Researcher: The starting design is a 63-residue minibinder against an HTH LytTR-type domain-containing protein from Bacteroides.

Target: MNTIMKHHDLFFTDEGVLLSDSTKVRMIAYKDIVFFVTDRPYVIIGTEKKERIYVQTSMSRIAKCLPSCFCMCSQSVIINLSYVNAYENDQHTFRIYLRNGCIINASRRYHNILKTQIVSFKKMMMNRT

Starting design: MRVYRRFAPEILENSEFLSKGRKKLKDGTNEYFLLFQDKKGDRYLFIFNNDRNLQAVEMFPGQ

The two are predicted to dock like this:
């Protein structure tokens, strides 16, 4: 039996998302979100603690509201750049290794954007104290 | 009585969810609300725009 909890609404604050249903609200900080992945009619939030949280929303709504530490790697997957451990990029592939153990293959259209964004994010993190 | 625009995480950590709401504005977009109450009885109304981004927090004293 599937016992996965499902949430009806997603809201955005400066520090994280609020997940709500009729009786409960839960905040998940952006730093604790590893990825968003489409599983219609849901988007799945993957957390640092390896939770998979189902939210009834669309990827397009999420993509325009997330802070810049998140980057699309396909039409169905958004990753948190702070979780990128390494990547392998050759002529036809872009494979991303996240420090939570996940491996993501980016779609071809996102290869250049991802490379740029990973480099830019790593440079920005090196300048922080 | 007052607006708390940026203290959302601290309020959420110390408050219980009471209710949620939606209001359709004159331009056809929505405004969304989440209402919380802390242990002192003070209430906090979280106000979200049509894209569901937090715009403001209003506080209403319990007594």
């Amino acid at each position: 039996m599937n016992t996965i909890m499902k949430h009806h609404d997603l809201f955005f604050t400066d520090e994280g998302v609020l997940l709500s249903d009729s009786t409960k609200v839960r905040m998940i900080a952006y730093k604790d979100i590893v990825f968003f992945v489409t599983d219609r009619p849901y988007v799945i939030i993957g957390t640092e603690k390896k939770e998979r949280i189902y939210v009834q929303t669309s990827m397009s709504r999420i993509a325009k509201c997330l802070p810049s530490c998140f980057c699309m790697c396909s039409q169905s997957v958004i990753i948190n750049l702070s979780y990128v451990n390494a990547y392998e990029n050759d002529q036809h592939t872009f494979r991303i290794y996240l420090r939570n153990g996940c491996i993501i293959n980016a779609s071809r259209r996102y290869h250049n954007i991802l490379k740029t964004q990973i480099v830019s994010f790593k440079k920005m993190m090196m300048n922080r104290t | 009585m007052r607006v708390y625009r940026r203290f959302a995480p601290e309020i959420l950590e110390n408050s219980e969810f009471l209710s949620k709401g939606r209001k359709k504005l004159k331009d056809g977009t929505n405004e969304y609300f989440l209402l919380f109450q802390d242990k002192k009885g003070d209430r906090y109304l979280f106000i979200f725009n049509n894209d569901r981004n937090l715009q403001a927090v209003e506080m209403f004293p319990g007594q």

How does it sit?

Modeller: Every structure and binding outcome here is computed, not measured. The binder's strands lay Y32, L34, F36 and F48 over a hydrophobic patch formed by target F11, L18 and V25, while binder F17 covers target T23 to V25. Helix residues P9 and L12 meet target M27. In a binder loop, R52 and L54 make backbone hydrogen bonds with target F12. Salt bridges join binder K20 and R52 to target D9, and binder D51 to target K64.

Researcher: Is the F48N mutant expected to bind the target worse?

Modeller: Yes, far worse. Binder F48, on the third strand, rests against target F11 and L18. With asparagine, no reliable pose emerges, probably because a small polar amide cannot cover that hydrophobic surface.

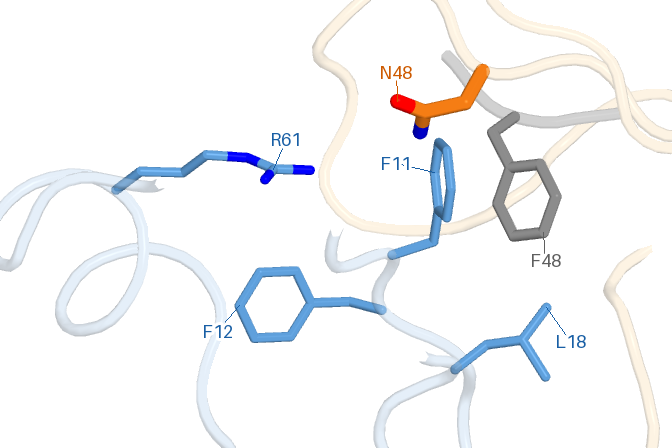
F48N beside target F11, F12, L18 and R61, with the old side chain gray, the new one orange and target residues blue. Dashes in these pictures mark polar contacts in a single prediction; the discussion ignores those that don't recur across predictions.

Researcher: Is the N53V mutant predicted to bind more strongly?

Modeller: Yes, it appears to. In the binder's loop, asparagine touches target C65, whereas valine also reaches target F12. A nonpolar side chain plausibly suits those neighbours better. This mutant becomes the current lead.

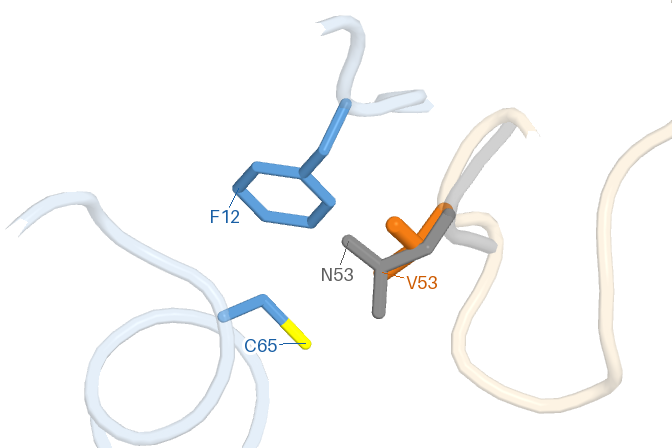
N53V with target F12 and C65.

Researcher: Which better describes the mutant with L12V and G21S: a stronger predicted binder than the current lead, or a weaker one?

Modeller: A stronger one, so both changes carry forward. The shorter valine on the helix keeps target L18 but gives up M27. Binder position 21, on the first strand, has no lasting contact before or after, though its neighbour K20 now leans on target F11. A subtle repositioning may help, but neither change can be credited alone.

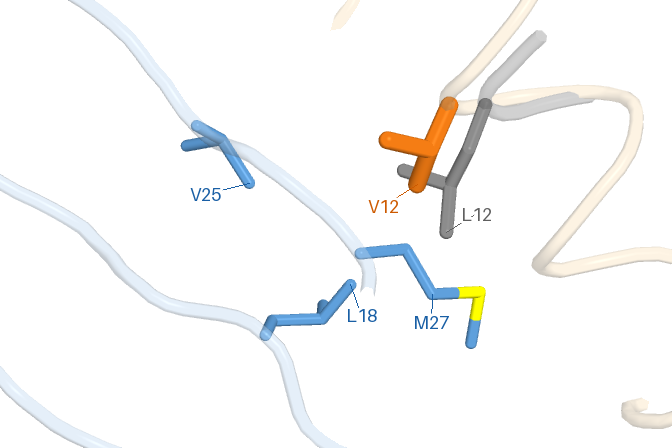
L12V with target L18, V25 and M27.

Researcher: If R5N, V12L and D51Y were the only differences from the current lead, would predicted binding remain the same?

Modeller: No, it would decrease. Two salt bridges disappear, binder R5 with target D14 and binder D51 with target K64, and the replacements only graze the target. Leucine regains target M27, but binder F46 loses target L18. The missing charge pairs are a plausible cause, though the effects are entangled.

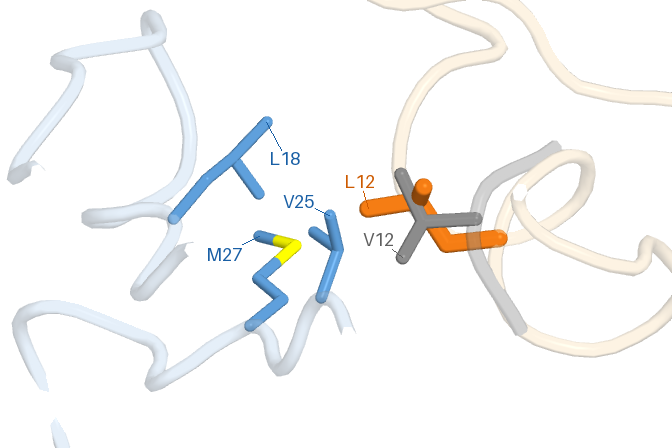
V12L with target L18, V25 and M27.

Researcher: Is the F48H mutant modelled as a poorer binder than the current lead?

Modeller: Yes, a much poorer one. F48 lies against target F11 in the current lead, and with histidine the binder cannot be placed with confidence. Histidine is aromatic but smaller and more polar, so a ring alone seems insufficient.

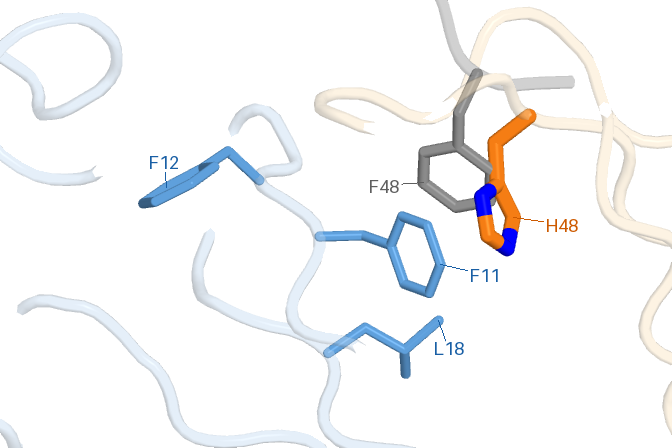
F48H with target F11, F12 and L18.

Researcher: Does R5F do anything to predicted binding at all?

Modeller: Yes, it weakens it greatly. The arginine on the binder's helix pairs with target D14, which phenylalanine hardly reaches. An uncharged ring cannot replace a salt bridge, suggesting that this charge pair matters.

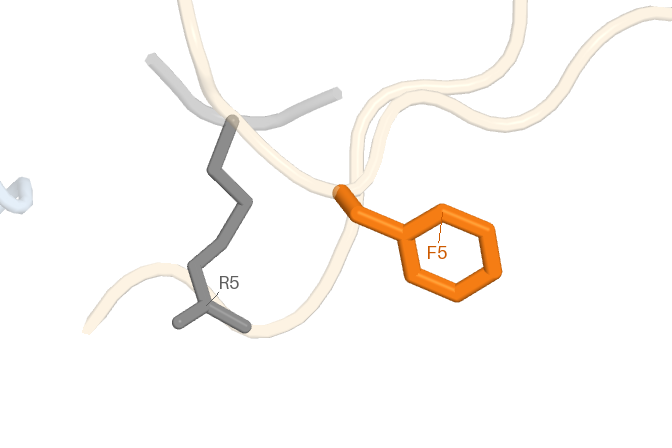
R5F, with the old binder laid onto the new pose and no target residue near enough to draw.

Researcher: Is the mutant with Y4P, Q37E and K39E expected to bind worse?

Modeller: No, better, and it becomes the current lead. Binder positions 4 and 39 lie in loops and 37 on the second strand. None holds a contact with the target before or after, so the contacts do not explain the gain.

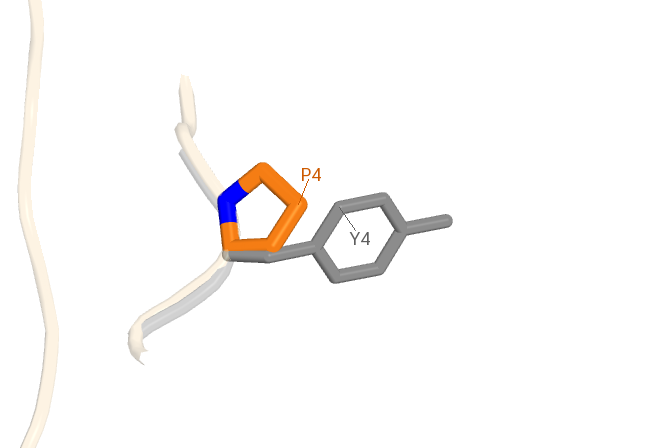
Y4P, with no target residue near enough to draw.

Researcher: Is the L34M mutant predicted to bind more strongly?

Modeller: No, it appears comparable. On the second strand, leucine touches target F11, while the longer, flexible methionine also reaches L18 and V25. Binder R5 adds packing against target D14 too. The extra contacts bring no clear benefit, and the current lead keeps leucine.

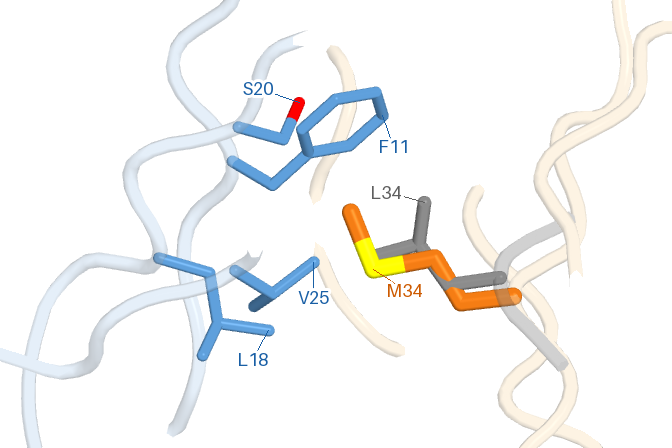
L34M with target F11, L18, S20 and V25.

Researcher: Which better describes the mutant with F36S and R52Y: a stronger predicted binder than the current lead, or a weaker one?

Modeller: A far weaker one. Serine on the second strand gives up phenylalanine's contact with target V25. Tyrosine in the loop keeps target F11 and the backbone bond to F12, and rests on target R61 without arginine's like charge, but loses the salt bridge to D9. Binder K20 and F46 also come off target F11 and L18, respectively. Together these losses probably outweigh any relief of repulsion.

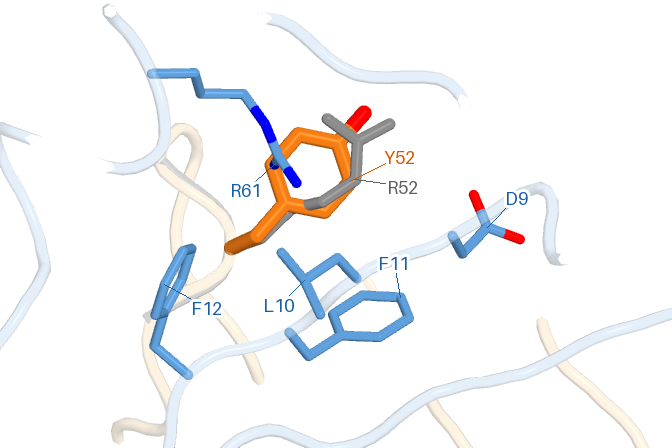
R52Y with target D9, L10, F11, F12 and R61.

Researcher: If F36Y were the only difference from the current lead, would computed binding remain the same?

Modeller: No, it would fall sharply. Either ring sits on target V25, and binder R5 gains packing on target D14, but binder F17 loses target T23. The added hydroxyl may be awkward to accommodate, though these modest shifts do not explain so large a drop.

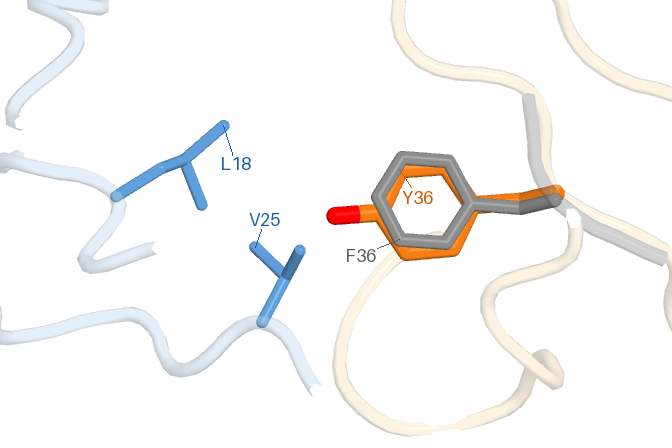
F36Y with target L18 and V25.

Researcher: Is the mutant with F17Y and V53W a poorer predicted binder than the current lead?

Modeller: Yes, far poorer, with no dependable pose. In the current lead, F17 on the first strand lies along target T23, K24 and V25, and V53 fits against target F12 and C65. The new hydroxyl, the bulky indole or both could spoil the fit.

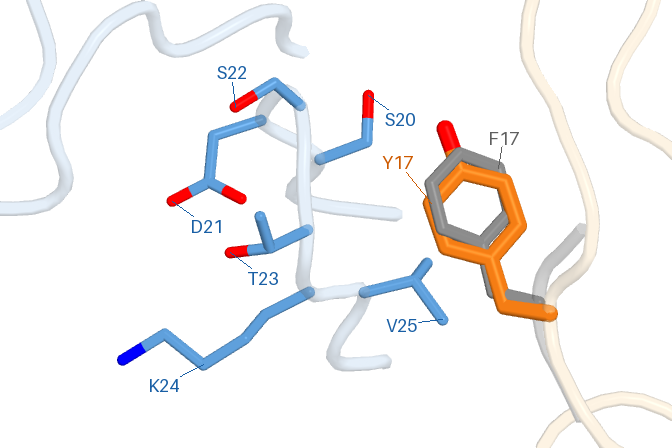
F17Y with target S20 through V25.

Researcher: Does F48I do anything to modelled binding?

Modeller: Yes, it weakens it severely. Phenylalanine spans target F11 and L18, while the isoleucine mutant has no trustworthy placement. Isoleucine is hydrophobic, so alongside asparagine and histidine this suggests that the site needs a broad, flat shape as well as a nonpolar surface.

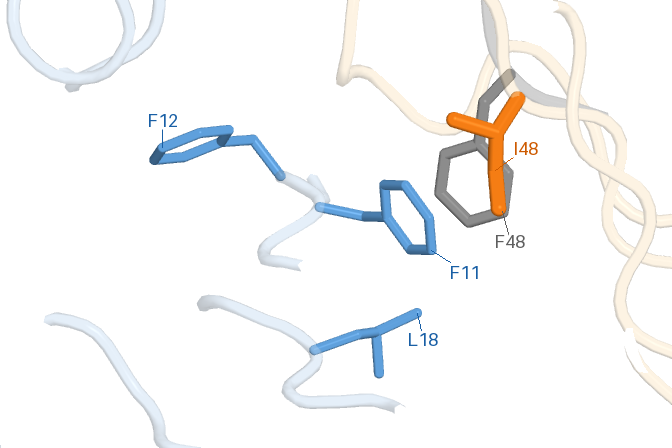
F48I with target F11, F12 and L18.

Researcher: Is the mutant with D51Q, R52V and V53Y expected to bind worse?

Modeller: Yes, much worse. The loop's salt bridges to target K64 and D9 vanish, and its register appears to slip. Binder Q51 takes over R52's contacts with target F11 and the F12 backbone, and hydrogen bonds to the target L10 backbone. Binder V52 only brushes target F12 and C65, where V53 sits in the current lead. Binder Y53 instead bonds to the F12 backbone and touches target T13. The new contacts apparently cannot compensate.

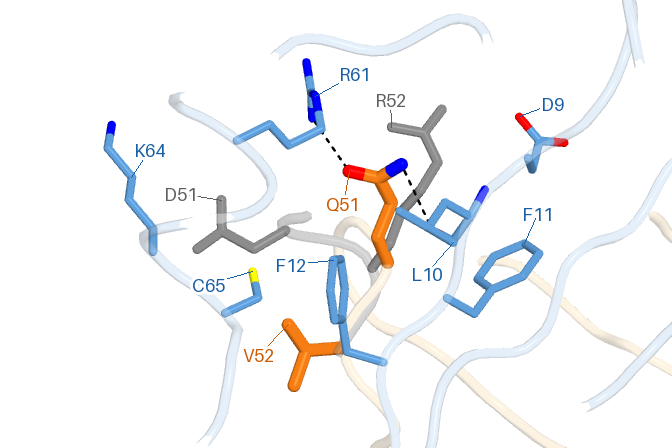
R52V and D51Q with target D9 through F12, R61, K64 and C65.

Researcher: Is the mutant with F17Y, D51P and L54Y predicted to bind more strongly?

Modeller: No, it appears to bind far more weakly, and its pose is uncertain. In the current lead, F17 covers target T23 to V25, D51 pairs with target K64, and L54 touches target T13 while bonding to the F12 backbone. Proline removes a charge and constrains the loop, and both tyrosines add bulk, so any could contribute. F17Y recurs here, but is not isolated.

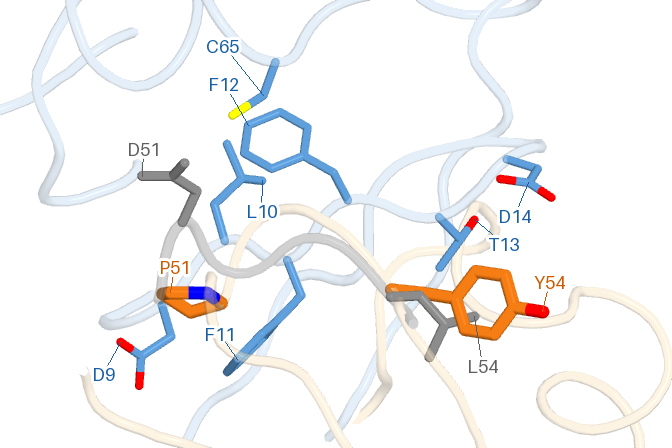
L54Y and D51P, with the mutant laid onto the earlier design's pose beside target D9 through D14 and C65.

Researcher: If R5K were the only difference from the current lead, would predicted binding remain the same?

Modeller: Yes, about the same. Lysine preserves the helix's salt bridge to target D14. Given R5F, the positive charge seems to count more than arginine's particular shape. The current lead keeps R5.

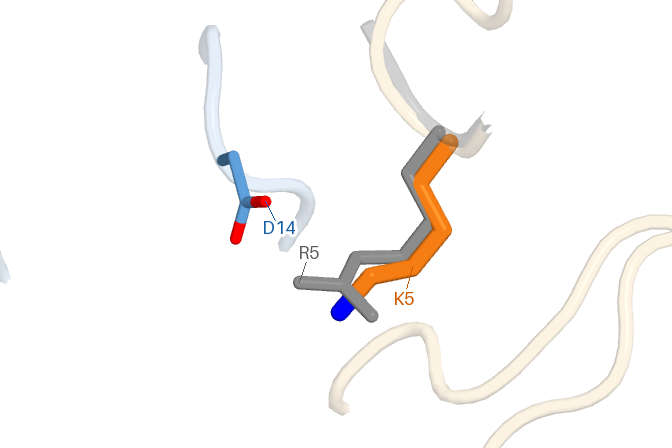
R5K with target D14.

Researcher: Is the F46N mutant modelled as a poorer binder than the current lead?

Modeller: Yes, a poorer one. Binder F46, on the third strand, presses against target L18, which asparagine scarcely meets. Lost hydrophobic cover is the likely cost, though the penalty is smaller than for F48N.

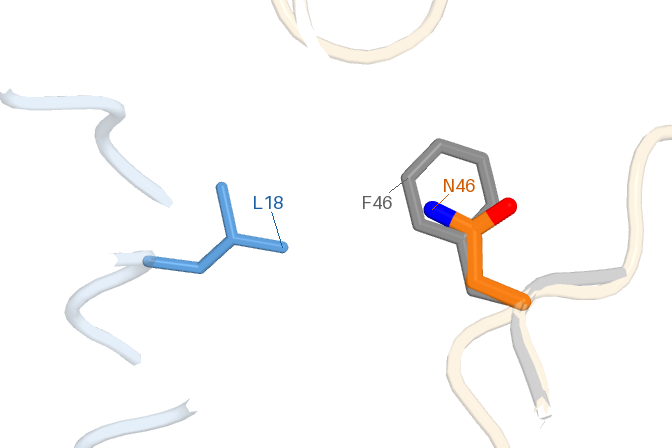
F46N with target L18.

Researcher: Which design comes out best overall?

Modeller: The one carrying Y4P, L12V, G21S, Q37E, K39E and N53V. It is predicted to bind far better than the start, with a confidently modelled interface.

Final design: MRVPRRFAPEIVENSEFLSKSRKKLKDGTNEYFLLFEDEKGDRYLFIFNNDRVLQAVEMFPGQ

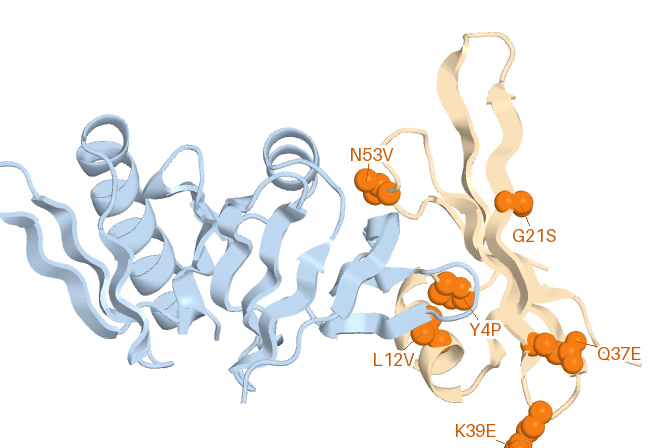
The final complex, with the target pale blue, the binder pale orange and side chains that differ from the start as orange spheres.

Researcher: What does this target want from a binder?

Modeller: The predictions favor hydrophobic cover over target F11, L18 and V25, with phenylalanine at binder positions 36, 46 and 48, and leucine or methionine at 34. They favor a positive charge at 5, facing target D14, and valine at 53, against target F12 and C65. The best design also keeps F17 and the loop's D51, R52 and L54, which supply packing, salt bridges and backbone pairing, although the evidence for these comes only from combined changes.

They disfavor asparagine, histidine or isoleucine at 48, asparagine at 46, even an added hydroxyl at 36, and combinations that strip the loop's salt bridges or put large aromatics into it. Matching shape and charge appears to matter more than simply adding contacts.